Designing a minibinder for SH3 domain-binding glutamic acid-rich-like protein

The target is the metazoan SH3 domain-binding glutamic acid-rich-like protein.

Target sequence: MSEIRVYYSSVSGCLKTKKQQQHILMVLDGRKIVHTDVDVTQDPENKDKMRRIACNDAALPPQICNGDQYCGDYEGFLNAVEEEKLTEFLKL

Starting binder sequence: DLYEELRRMSRNRQRYLLEWYEEELPIRRRERRRRRREREAAGEETEEEEEEEEEEIELEEFLERLIRYLRRRLQ

All structures here are computer models, and all effects on binding are predicted from them, not measured.

What happens when Trp20Glu puts an acid in the binder's second helix?

Result: The variant scores far below the starting design, which remains the parent sequence, the best design so far. Trp20 lies against target Val40, Thr41, Lys47, Leu60 and Pro61. Glutamate probably suits this largely nonpolar patch poorly, and the variant has no reliably modelled position on the target.

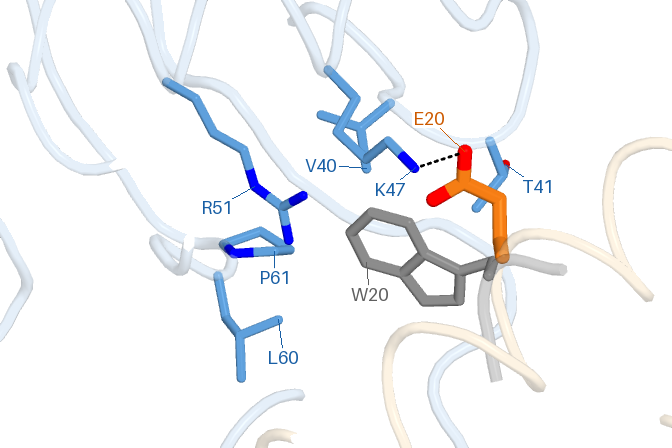
Trp20Glu near target Val40, Lys47 and Leu60, with the old side chain gray, the new one orange and target residues blue. Here and below, any dashes link polar atoms that lie close in one sampled model; the text goes by what most predictions agree on, which may be fewer bonds.

How does the binder fare with Arg13Ser in helix 2 and Glu52Val in helix 3?

Result: Binding is predicted to weaken greatly. In the parent sequence, Arg13 hydrogen-bonds to target Ser10 and Thr41, while Glu52 forms a salt bridge with target Lys16. Serine has less reach and valine has no charge, so either could be responsible. The variant's own contacts are uncertain.

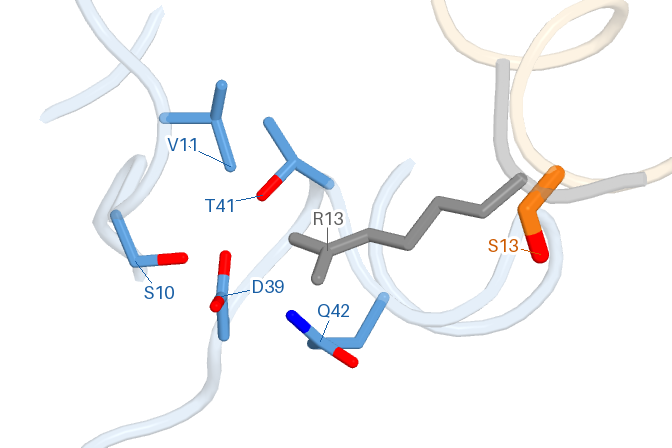
Arg13Ser beside target Ser10, Thr41 and Gln42.

What about Leu2Phe in helix 1 together with Arg28Glu in helix 2?

Result: This pair scores far below the parent sequence and yields no dependable complex. Binder Leu2 touches target Val11, and binder Arg28 rests on target Cys14 and Leu60 while hydrogen-bonding to Thr17. The bulkier ring, the reversed charge or both may be at fault.

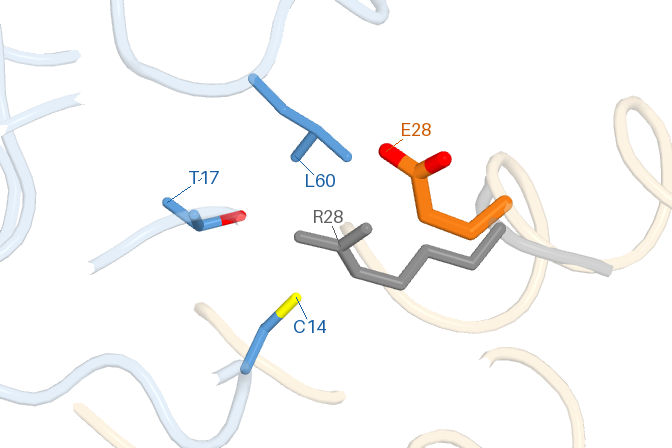
Arg28Glu, overlaid on the parent's pose, with target Cys14, Thr17 and Leu60.

What do the neighboring replacements Glu23Arg and Glu24Val do in helix 2?

Result: They are predicted to weaken binding sharply. Glu23 pairs with target Lys47 and Arg51, and Glu24 leans on target Leu60. Arginine would face two positive side chains, so repulsion is plausible, but the variant cannot be placed with confidence and valine may contribute.

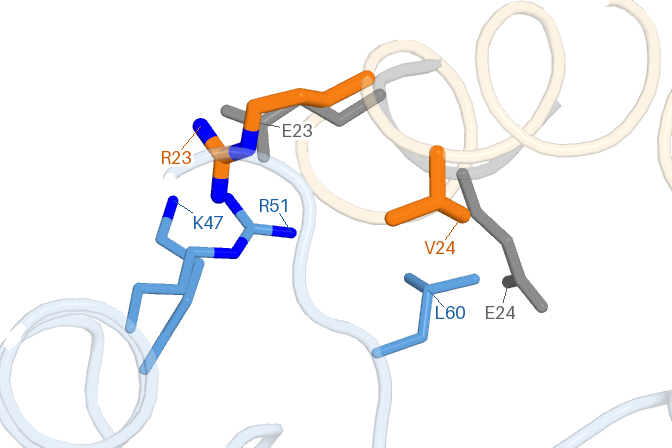
Glu23Arg and Glu24Val, overlaid on the parent's pose, with target Lys47, Arg51 and Leu60.

What follows from Leu17Val in helix 2 and Glu55Gln in helix 3?

Result: The variant scores above the parent sequence and takes its place. The shorter Val17 keeps leucine's contact with target Val11 but loses Thr41. Binder Tyr21 now settles against target Val11, and binder Glu23 against target Lys47, perhaps reflecting a closer fit. Position 55 makes no consistent contact before or after, though its contribution cannot be excluded.

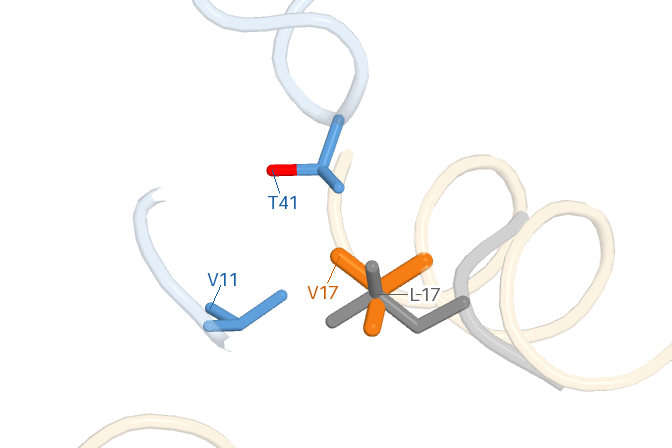
Leu17Val beside target Val11 and Thr41.

How do Val17His and Glu24Ile, both in helix 2, compare?

Result: They score far below the parent sequence, leaving the binding arrangement unclear. Val17 meets target Val11, and Glu24 meets target Leu60. A larger, polar histidine may fit poorly against that valine, although the branched, uncharged isoleucine could also matter.

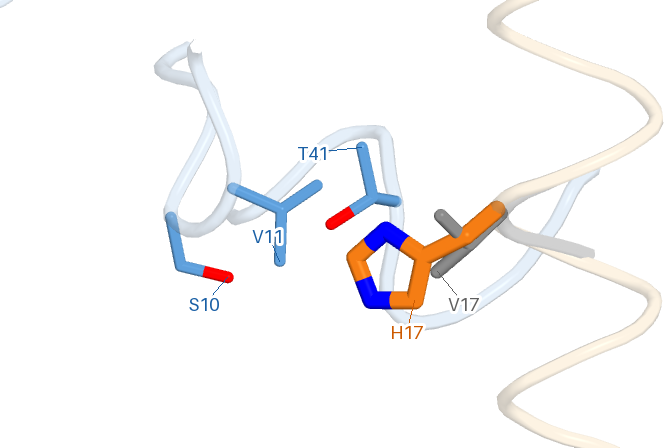
Val17His, overlaid on the parent's pose, with target Ser10, Val11 and Thr41.

What if helix 2 carries Arg13Asp and Tyr16Leu?

Result: Predicted binding is much weaker, and no trustworthy complex emerges. Besides its hydrogen bonds, Arg13 in this parent forms a salt bridge with target Asp39, while Tyr16 covers target Gln42, Asp43 and Pro44. Aspartate could repel the target's acid, and leucine lacks the broad ring. Their effects are not separated.

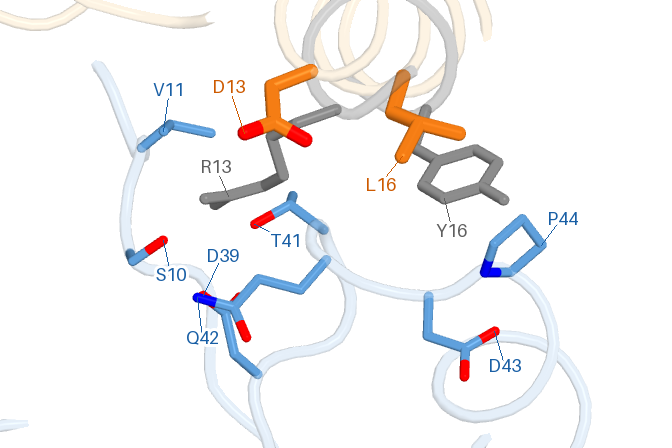
Arg13Asp and Tyr16Leu near target Asp39, Thr41, Gln42 and Pro44.

What comes of combining Trp20Tyr and Arg28Leu in helix 2?

Result: The combination scores far below the parent sequence. Tyrosine would bring a hydroxyl to tryptophan's patch around target Val40 and Pro61, and leucine cannot make arginine's hydrogen bond to target Thr17. Burying the hydroxyl may be costly, but without a reliable structure the cause remains open.

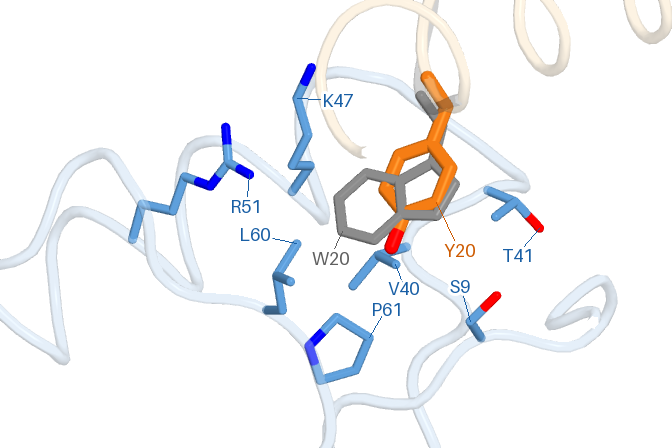
Trp20Tyr among target Val40, Thr41, Lys47 and Pro61.

What does Leu59Asp do in helix 3?

Result: It is predicted to strengthen binding and joins the parent sequence. Leucine touches target Gly13 and Cys14, whereas aspartate touches Cys14 and Leu15 and hydrogen-bonds to the backbone of Leu15 and Lys16. These two lie at the start of a target helix, where exposed backbone NH groups probably welcome a carboxylate. Binder Glu56 also gains a salt bridge with target Lys16, although binder Arg35 now brings a positive charge near that lysine.

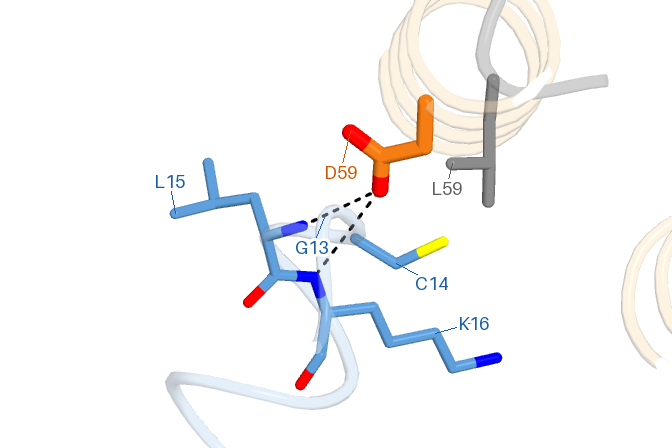
Leu59Asp beside target Gly13, Cys14, Leu15 and Lys16.

What is the effect of Arg30Ile in helix 2 plus Glu52Gln in helix 3?

Result: The variant scores about level with the parent sequence and is not kept. Position 30 has no lasting target contact in either form, and position 52 only grazes target Lys16 as glutamate or glutamine. Its charge therefore seems dispensable in this parent.

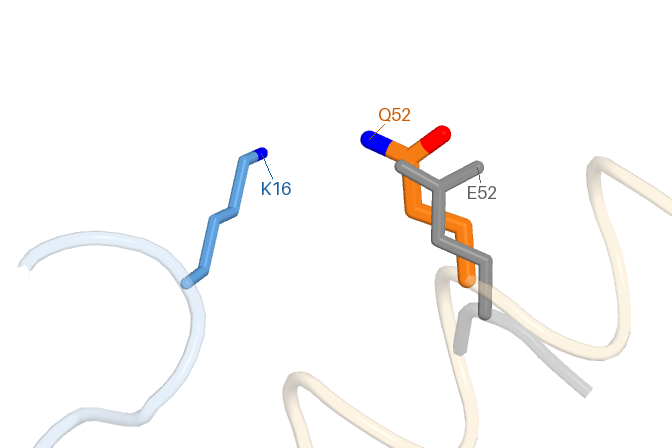
Glu52Gln near target Lys16.

How does helix 2 respond to Trp20Gln and Ile27Tyr?

Result: The pair scores below the parent sequence. Gln20 hydrogen-bonds to the backbone of target Val40 and still touches Lys47, but gives up tryptophan's packing against Val40, Thr41, Leu60 and Pro61. Tyr27 keeps isoleucine's contact with target Leu60 and loses Ala58. Reduced nonpolar contact at either position could explain the drop.

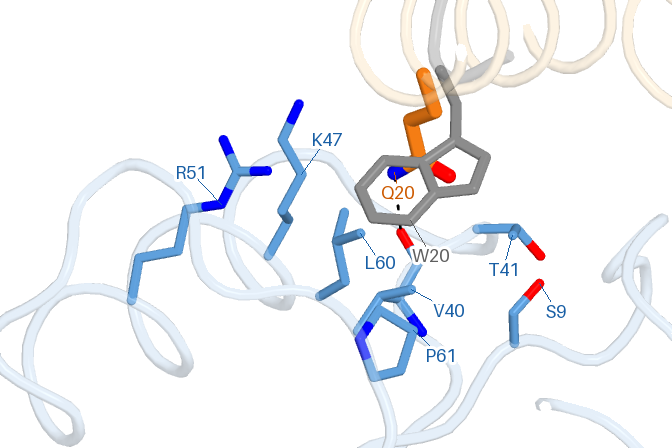
Trp20Gln among target Val40, Lys47, Leu60 and Pro61.

What happens with Leu2Ile in helix 1 and Tyr16Asn in helix 2?

Result: These replacements are predicted to weaken binding. Ile2 meets target Val11 as leucine does. Asn16 retains only target Pro44, losing tyrosine's contacts with Thr41 and Asp43 and its hydrogen bond to the Val40 backbone. That makes position 16 the likelier cause, though it is not tested alone.

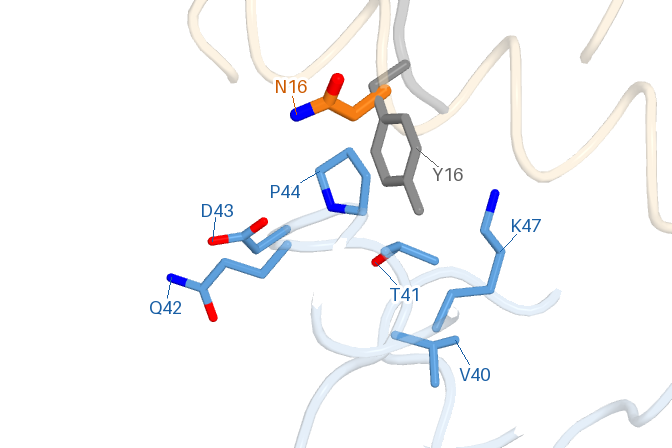
Tyr16Asn near target Val40, Thr41, Asp43 and Pro44.

What does Ile27Tyr in helix 2 do by itself?

Result: It scores below the parent sequence. Tyrosine again keeps target Leu60 and loses Ala58. Binder Glu23 also loses its salt bridge to target Lys47, and binder Arg28 its contact with target Leu60, suggesting that the large ring disturbs its neighbors. The earlier drop therefore cannot simply be blamed on Gln20.

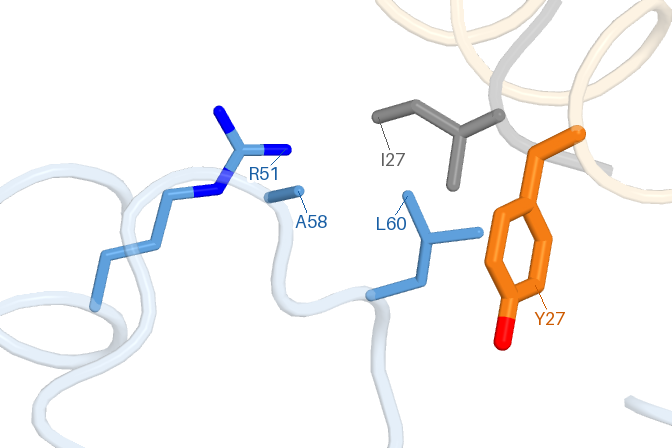
Ile27Tyr beside target Arg51, Ala58 and Leu60.

What about Trp20Phe in helix 2 with Arg73Leu in helix 3?

Result: Binding is predicted to strengthen, and both replacements enter the parent sequence. Phe20 keeps tryptophan's contacts with target Val40, Thr41, Lys47 and Pro61 but not Leu60, and binder Arg13 gains a hydrogen bond to target Gln42. A compact, nonpolar ring may fit this patch better. Position 73 has no steady target contact in either form, but could contribute indirectly.

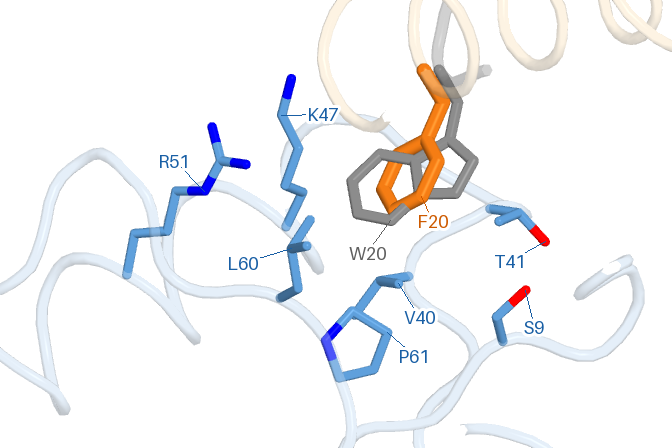
Trp20Phe among target Val40, Thr41, Lys47 and Pro61.

How do Glu23Asp in helix 2 and Leu63Ile in helix 3 fare?

Result: Predicted binding is essentially unchanged, so the parent sequence stays. Asp23 preserves the salt bridges to target Lys47 and Arg51, suggesting that charge matters more than length here. Ile63 gains a contact with target Gly13, while binder Asp59 loses its hydrogen bond to the backbone of target Lys16.

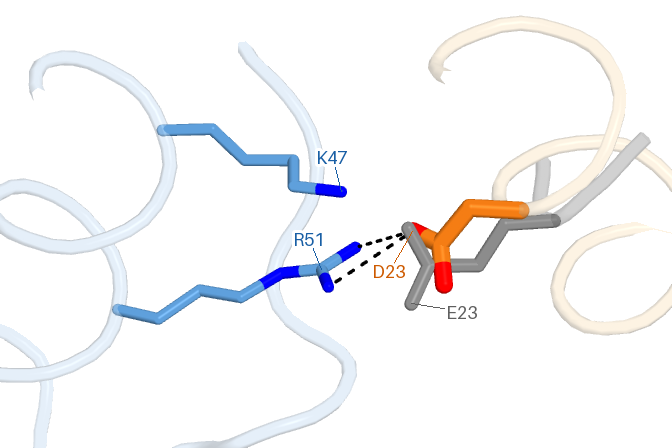
Glu23Asp beside target Lys47 and Arg51.

What follows from Glu4Asp in helix 1 and Arg28Leu in helix 2?

Result: The variant scores about the same as the parent sequence and is set aside. Neither acid at position 4 consistently meets the target. Leu28 keeps target Leu60 but loses Cys14 and the hydrogen bond to Thr17, apparently at little cost. This points toward tyrosine as the problem in the Trp20Tyr and Arg28Leu pair, although the parent has since changed.

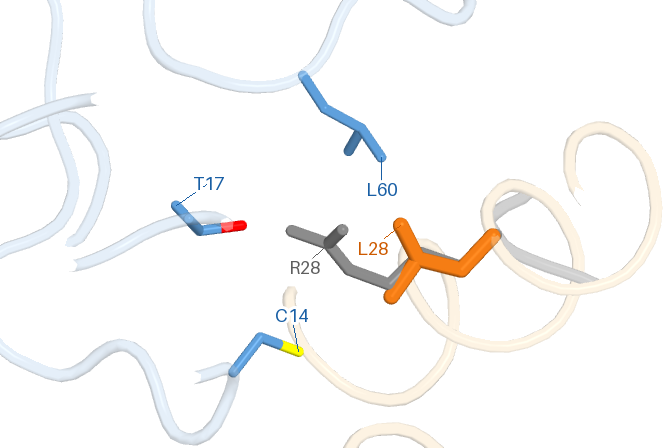
Arg28Leu near target Cys14, Thr17 and Leu60.

The best design carries Leu17Val, Trp20Phe, Glu55Gln, Leu59Asp and Arg73Leu. It scores far above the starting design, and its interface is modelled with confidence.

Final binder sequence: DLYEELRRMSRNRQRYVLEFYEEELPIRRRERRRRRREREAAGEETEEEEEEEEQEIEDEEFLERLIRYLRRLLQ

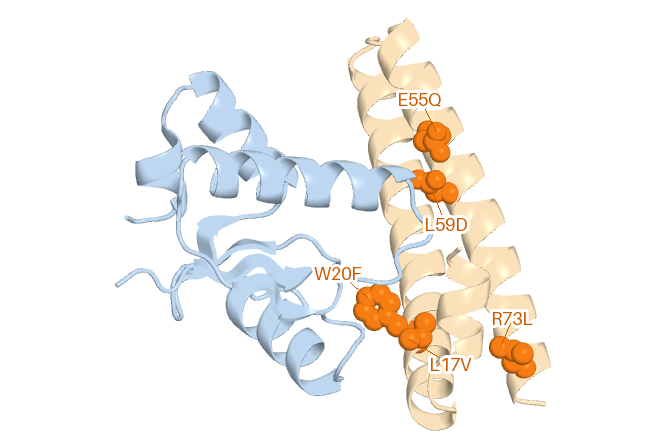
The whole final complex, with the target pale blue, the binder pale orange and side chains that differ from the start as orange spheres.

The predictions favor an interface carried mainly by binder helix 2. At its center, they prefer phenylalanine at position 20 against target Val40 and Pro61, a small nonpolar residue at 17 against target Val11, and isoleucine at 27 against target Ala58 and Leu60. Around these, they favor Arg13 reaching target Ser10, Asp39 and Thr41, Tyr16 spanning target Thr41 to Pro44, and either acid at 23 facing target Lys47 and Arg51. In helix 3, they favor Asp59 hydrogen-bonding to the backbone of target Leu15 and Lys16.

The clearest thing to avoid in the binder is a bulky tyrosine at 27 or glutamate at 20, each predicted to weaken binding on its own. Paired replacements argue less firmly against tyrosine at 20, histidine at 17, smaller side chains at 13 and 16, and reversed charges at 13, 23 and 28.